Student: What surface does this nanobody cover on its target, a DUF4189 domain-containing protein from Hydrogenophaga?

The target is: MLNSLKNWLLVVSSGLLLTACGGGSDDPTPHGAIALNATQPAALIVTNFISQETANAAAVTRCGGEGCVVVFEFSGKGSCGALATGGGSALVWGVSGGATQAEAEAGALAQCQAKGGRNCSIPSAIPGKCM

The starting nanobody is: QVKLEESGGGSVQAGGSLRLSCAASGHTSNIRVAGWFRQVPGKEREGVARIFTRSGSTWYADSVRDRFTISQDNAKNTVYLQMNSLKLEDTAIYYCTLLDKTSSGGGRFDYVWGQGTQVTVSS

Co-folded model of the target and the binder:
């Protein structure tokens, strides 16, 4: 299945390269997603996918598949997304976008706190990401 | 706002069965995941089962795998939890949840919670 998509994407990429006389102005809008497992310590952020659907699928797959869900979608060149987690109930997290990594992380922390998270922080393995 | 209504809880002897129902009303078109959590008083809520509403894929906690079955009826916007071979440790308040787009927008999804239904398993 992935090999079929790769072969199709190669044909599409060749066609796009042939029609890319306008240069970078025709670049597709990048998409990102944040997925997490609400019952196990698994989460990640993906970026730079050609569609929200493919970003969401990659986020779930790389999170570990089973039990993982997308909790944040973001898109657009220069857009950022971040995840904060807090102690207490197993479901406390915050997510946010922003124009910078710092802005997205601050928003994620604020949401985690607003939802009652204790000791909300940006996981060191999952810093905010930008596109 | 999406509103959730749980039913089907109650008391049963160990080894018995119960079926929980969760009916969703309101704007349900953005719901990605429906599921059940449970909480024993004094402990944190724990995930029990989830169903991805578009694909039908399911997830179960290890403690309930092979005993509980989650299902959906999209025409009725209803999710079910069939609980078989119930054990004393299954005693808890069971909450229906949906992962839905929040009113704040901005690409966020979060859980909407029902009020909970008590399941009590006795020996």
């Amino acid at each position: 299945m992935l090999n079929s998509l790769k072969n199709w994407l190669l044909v599409v990429s060749s066609g796009l390269l042939l029609t890319a006389c306008g240069g970078g102005s025709d670049d597709p809008t990048p998409h990102g997603a944040i997925a997490l497992n609400a019952t196990q310590p698994a989460a990640l952020i993906v970026t730079n996918f050609i569609s929200q659907e493919t970003a969401n699928a990659a986020a779930v797959t790389r999170c570990g598949g089973e039990g993982c869900v997308v909790v944040f979608e973001f898109s657009g060149k220069g857009s950022c997304g971040a995840l904060a987690t807090g102690g207490g109930s197993a479901l406390v997290w915050g997510v946010s976008g922003g124009a910078t990594q710092a802005e997205a992380e601050a928003g994620a922390l604020a949401q985690c706190q607003a939802k009652g998270g204790r000791n909300c922080s940006i996981p060191s393995a999952i810093p905010g990401k930008c596109m | 706002q999406v509103k959730l209504e749980e039913s089907g809880g109650g008391s049963v002897q160990a080894g018995g069965s119960l079926r929980l129902s969760c009916a969703a009303s309101g704007h349900t078109s953005n719901i990605r995941v429906a599921g059940w959590f449970r909480q024993v008083p004094g402990k944190e809520r724990e995930g029990v089962a989830r169903i991805f509403t578009r694909s039908g894929s399911t997830w179960y906690a290890d403690s309930v795998r092979d005993r509980f079955t989650i299902s959906q009826d999209n025409a009725k916007n209803t999710v079910y939890l069939q609980m078989n071979s119930l054990k004393l440790e299954d005693t808890a308040i069971y909450y229906c949840t949906l992962l839905d787009k929040t009113s704040s927008g901005g690409g966020r999804f979060d859980y909407v919670w029902g009020q909970g239904t008590q399941v009590t398993v006795s020996s």

Tutor: It covers the target strand from Val69 to Glu73, the neighboring Trp93 and Val95, and nearby loop and helix residues. Its CDR3 loop pairs with that strand through backbone hydrogen bonds. Numbering is sequential along each chain, not an antibody scheme. All structures and binding outcomes here are computed, and none is measured.

Student: Should I expect the binder substitutions Arg32 to Lys, Phe52 to Asn and Arg108 to Val together to boost binding?

Tutor: No, expect a large decline. Originally, Arg32 forms a salt bridge with target Glu73, and Phe52 rests on target Val69. Arg108 lies against target Phe72 and Val95, hydrogen bonding to Ser96 and the Val95 backbone. The variant has no reliable pose, and no single substitution can be blamed.

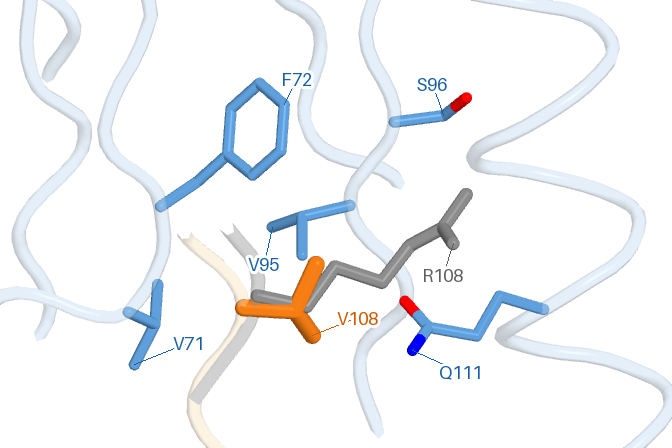
Binder Arg108 to Val near target Phe72, Val95 and Ser96, with the old side chain gray, the new one orange and target residues blue. The close-ups each come from a single predicted structure, whose polar contacts are dashed; some don't hold up in repeat predictions, and the text doesn't count them.

Student: How does predicted affinity change with Thr102 to Val?

Tutor: It falls sharply. This CDR3 threonine has no lasting target contact, yet the variant cannot be placed confidently. Its hydroxyl might support the loop's shape, but the contacts don't explain the result.

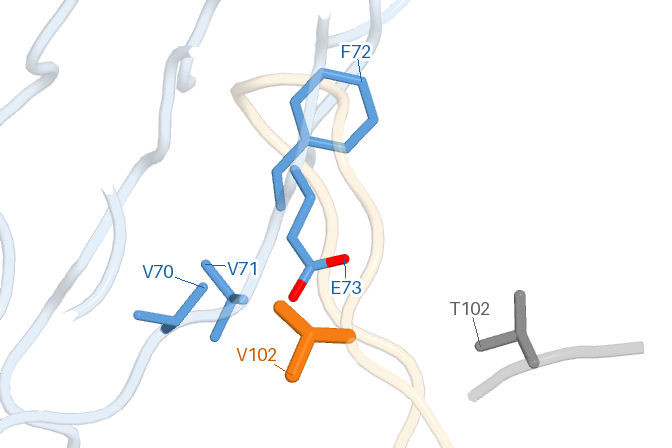
Binder Thr102 to Val, overlaid on the earlier pose, with target Val70 through Glu73.

Student: Does combining Arg50 to Ile, Trp59 to Tyr and Gly106 to Phe raise, lower or preserve binding?

Tutor: It greatly lowers predicted binding. In CDR2, Arg50 hydrogen bonds to the backbone of target Gly67, and Trp59 covers target Thr39, Glu66 and Gly67. Gly106 only grazes the target strand. With no dependable pose afterward, the cause stays unclear.

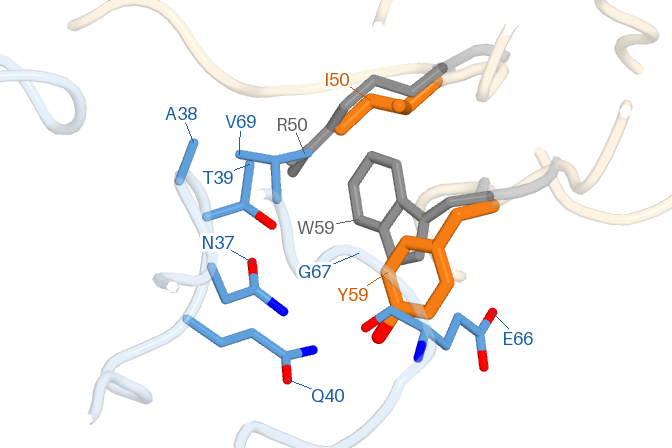
Binder Arg50 to Ile and Trp59 to Tyr, overlaid on the earlier pose, with target Thr39, Glu66 and Gly67.

Student: How would you rate Phe109 to Ile: helpful, harmful or neutral?

Tutor: Very harmful, by prediction. Phe109 pairs its backbone with target Val71 and lies against Val71 and Glu73. The variant finds no convincing pose, which suggests that a branched hydrophobic side chain cannot stand in for the flat ring.

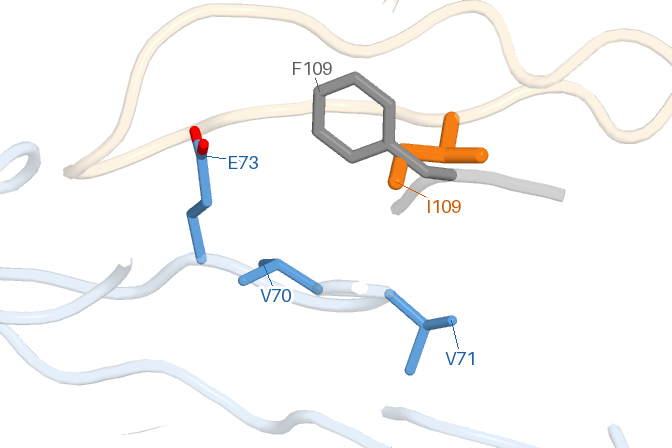
Binder Phe109 to Ile, overlaid on the earlier pose, with target Val71 and Glu73.

Student: Does the variant with Phe52 to Ile, Trp59 to Phe and Gly106 to Leu bind less well than the best design so far, still the original?

Tutor: No, it is predicted to bind better, so all three carry forward. Ile52 keeps target Val69 and adds Gly67, Phe59 covers the same residues as the tryptophan, and Leu106 still only brushes the strand. Elsewhere, binder Arg32 gains a hydrogen bond to the target Val70 backbone, and binder Leu99 reaches target Trp93. The fit may be closer overall, but the credit cannot be divided.

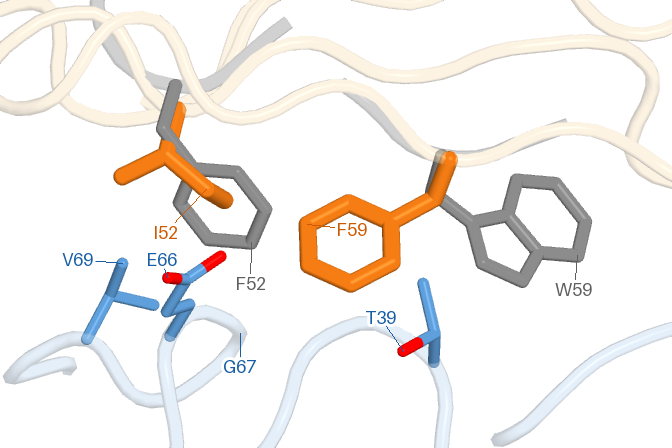
Binder Trp59 to Phe and Phe52 to Ile, with the old binder overlaid on the new pose, beside target Thr39, Glu66, Gly67 and Val69.

Student: On that new design, should I expect a boost from Arg50 to Val?

Tutor: No, expect a steep decline. Here Arg50 hydrogen bonds to the backbone of target Ala38. Valine's short side chain cannot do that, which may be why the pose becomes uncertain.

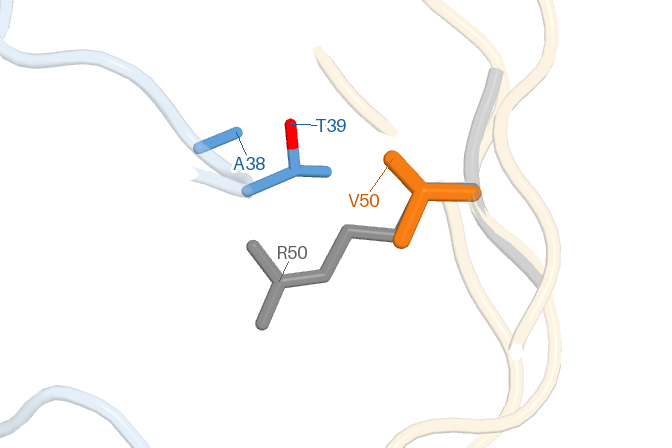
Binder Arg50 to Val, overlaid on the earlier pose, with target Ala38 and Thr39.

Student: What happens to predicted affinity with Ile52 to Gly?

Tutor: It falls. Glycine gives up the contacts with target Gly67 and Val69. Binder Phe59 also loses Gly67, and Arg32 loses its bond to target Val70, so a side chain here probably helps seat the neighboring residues.

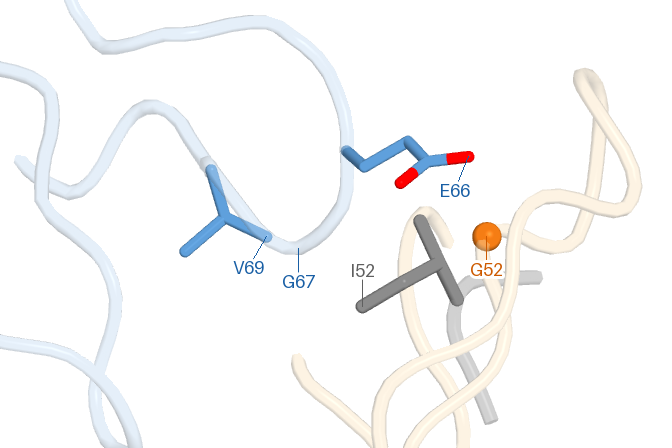
Binder Ile52 to Gly beside target Glu66, Gly67 and Val69.

Student: Is binding raised, lowered or preserved by Leu99 to Phe?

Tutor: Greatly lowered, in the prediction. The ring keeps leucine's contacts with target Val69 and Trp93 and adds Ala38 and Val71. But despite further gains nearby, binder Arg32 loses its hydrogen bond and salt bridge, and binder Val33 leaves Val69. The extra bulk seems to displace CDR1.

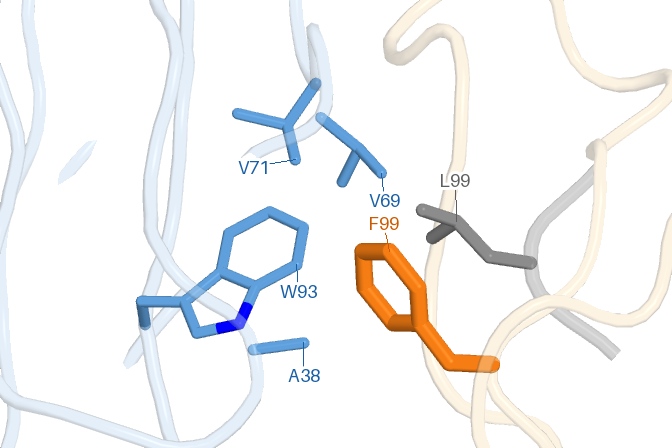
Binder Leu99 to Phe among target Ala38, Val69, Val71 and Trp93.

Student: Does Phe109 to Leu help, hurt or make no difference?

Tutor: It hurts predicted binding. The pose shifts, and Leu109 meets target Val69 instead of Val71 and Glu73, giving up its backbone pairing. Binder Arg32 loses its polar links, although CDR2 gains contacts with target Glu66. As with isoleucine, the ring seems to be missed.

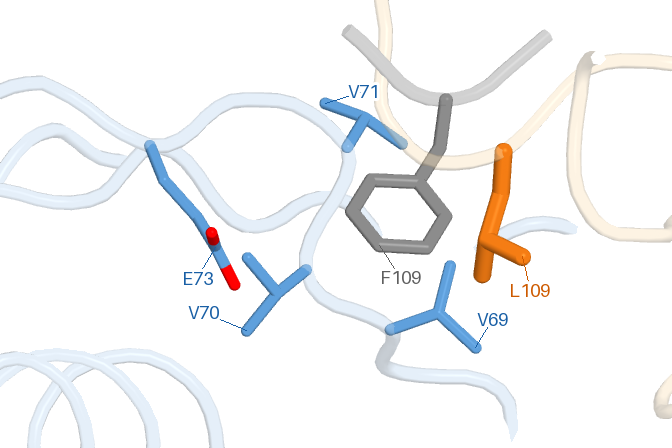
Binder Phe109 to Leu beside target Val69, Val71 and Glu73.

Student: Does the variant with Arg50 to Gly, Leu106 to Phe and Arg108 to His bind less well than the best design so far?

Tutor: Yes, far less well, as modelled. Gly50 loses the bond to target Ala38, and Phe106 stays marginal. His108 still lies on target Phe72 and Val95, but loses Gln111 and the Val95 backbone bond. Binder Ile52 and Leu99 also lose packing. Arginine's reach may matter at either position.

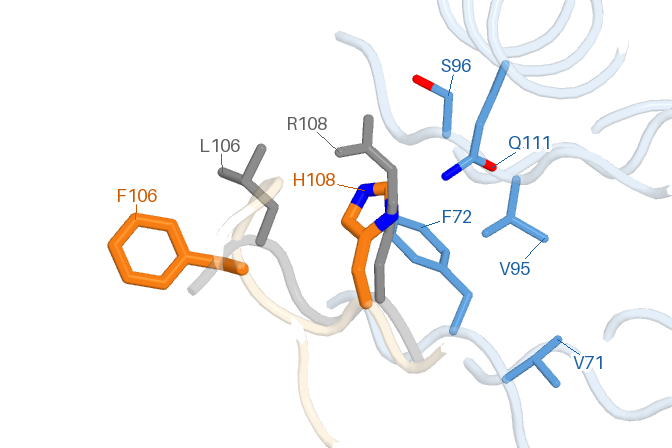
Binder Arg108 to His and Leu106 to Phe near target Phe72, Val95 and Gln111.

Student: Is a boost likely from Ser57 to Phe, Phe59 to Ile and Leu99 to Tyr?

Tutor: No, expect a large drop. Beforehand, Ser57 and Phe59 both touch target Glu66, while Leu99 sits against target Val69 and Trp93. No trustworthy pose emerges afterward. Crowding at 99 would fit the phenylalanine result, but either other substitution could contribute.

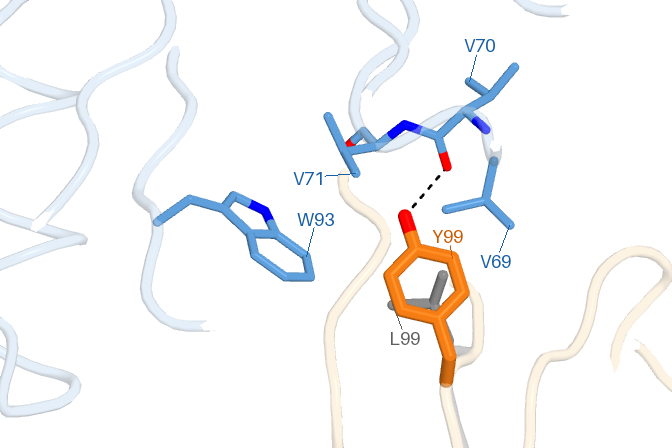
Binder Leu99 to Tyr near target Val69, Val71 and Trp93.

Student: Describe the change in predicted affinity with Val33 to Leu.

Tutor: It rises, and Leu33 is kept. Valine rests on target Val69, whereas leucine only skims Ala38 and Val69. Binder Asp110 gains contact with target Trp93, while Ile52 loses Val69. That trade doesn't clearly explain the gain.

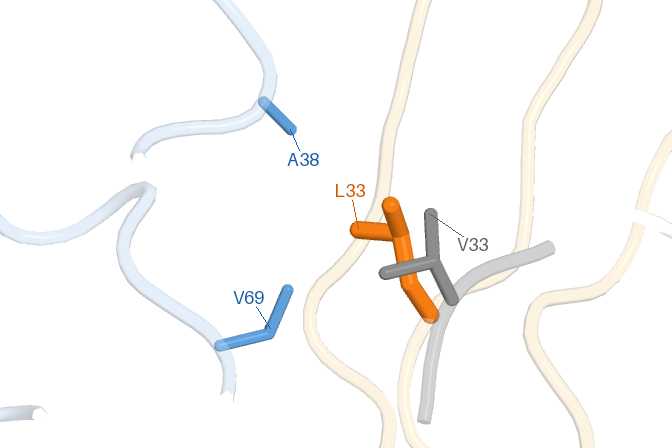
Binder Val33 to Leu beside target Ala38 and Val69.

Student: Do Ile31 to Val and Phe59 to Trp together raise, lower or preserve binding?

Tutor: They raise predicted binding, and both carry forward. Position 31 has no persistent target contact either way. The restored Trp59 touches target Thr39 but not phenylalanine's other partners, Glu66 and Gly67. The contacts offer no explanation, and neither substitution is isolated.

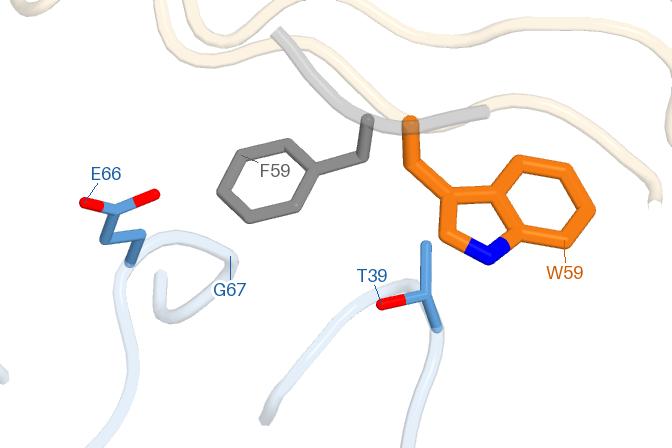
Binder Phe59 to Trp beside target Thr39, Glu66 and Gly67.

Student: Rate Ser103 to Pro: helps, hurts or neutral?

Tutor: It helps, by prediction, and is kept. Neither residue makes steady contact with the target. Proline restricts the backbone and might hold CDR3 in a useful shape, though that is only an inference.

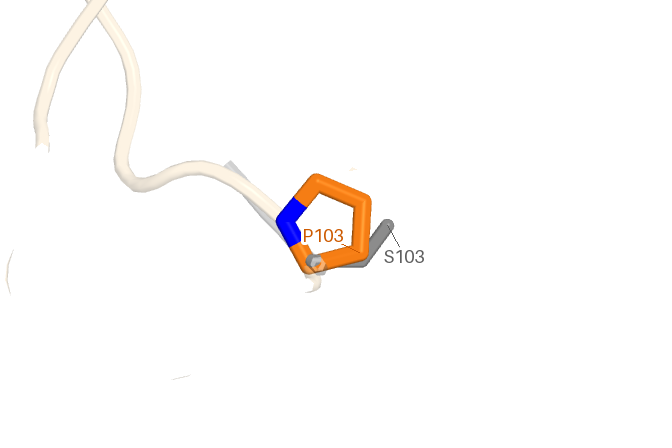
Binder Ser103 to Pro, with no target residue close enough to draw.

Student: Does the Thr28 to Ile variant bind less well than the best design so far?

Tutor: Yes, predicted binding is weaker, so Thr28 stays. Neither side chain at this CDR1 position holds on to the target, so contacts don't account for the loss.

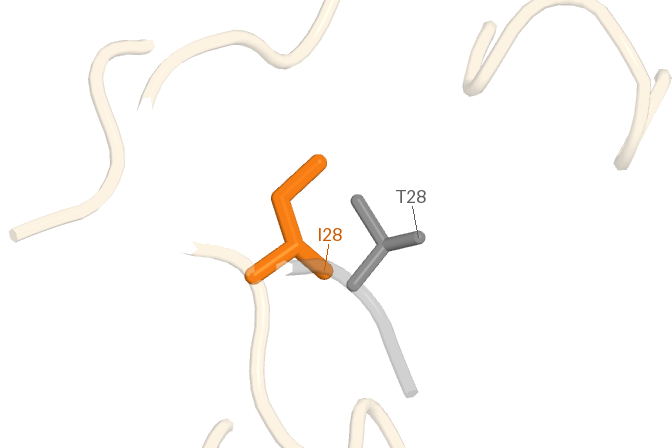
Binder Thr28 to Ile, with no target residue close enough to draw.

Student: Which design is best overall?

Tutor: The one carrying Val31, Leu33, Ile52, Pro103 and Leu106, with Trp59 restored. It is predicted to bind far better than the start, with a confidently modelled interface.

Its sequence is: QVKLEESGGGSVQAGGSLRLSCAASGHTSNVRLAGWFRQVPGKEREGVARIITRSGSTWYADSVRDRFTISQDNAKNTVYLQMNSLKLEDTAIYYCTLLDKTPSGLGRFDYVWGQGTQVTVSS

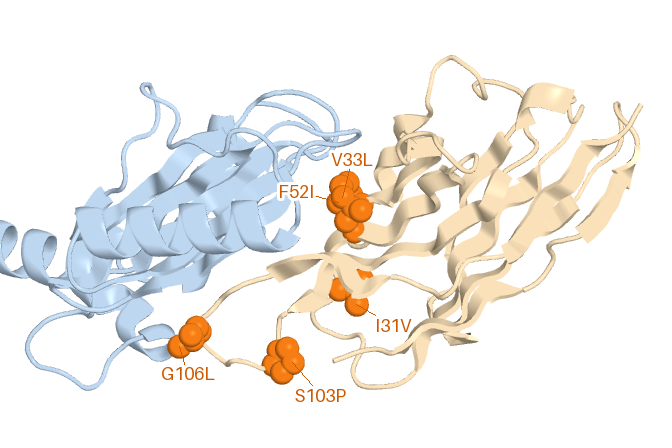
The final complex, with the target pale blue, the binder pale orange and side chains that differ from the start as orange spheres.

Student: What does this target want from a binder?

Tutor: The predictions favor a CDR3 that pairs with the target strand, binder Gly107 with Glu73 and an aromatic Phe109 with Val71. Around it, they favor a long Arg108 across target Phe72 and Val95, a modestly sized Leu99 against target Val69 and Trp93, and Tyr111 on that same tryptophan. Salt bridges join binder Arg32 to target Glu73 and binder Asp110 to target Lys115.

In CDR2, they favor a hydrophobic side chain at 52 and an aromatic one at 59. Arg50 seems worth keeping, since every variant replacing it fares far worse, although it is not among the final contacts. They disfavor rings at 99, aliphatic replacements at 109 and glycine at 52. Even away from direct contact, they prefer proline at 103 and the original threonines at 28 and 102.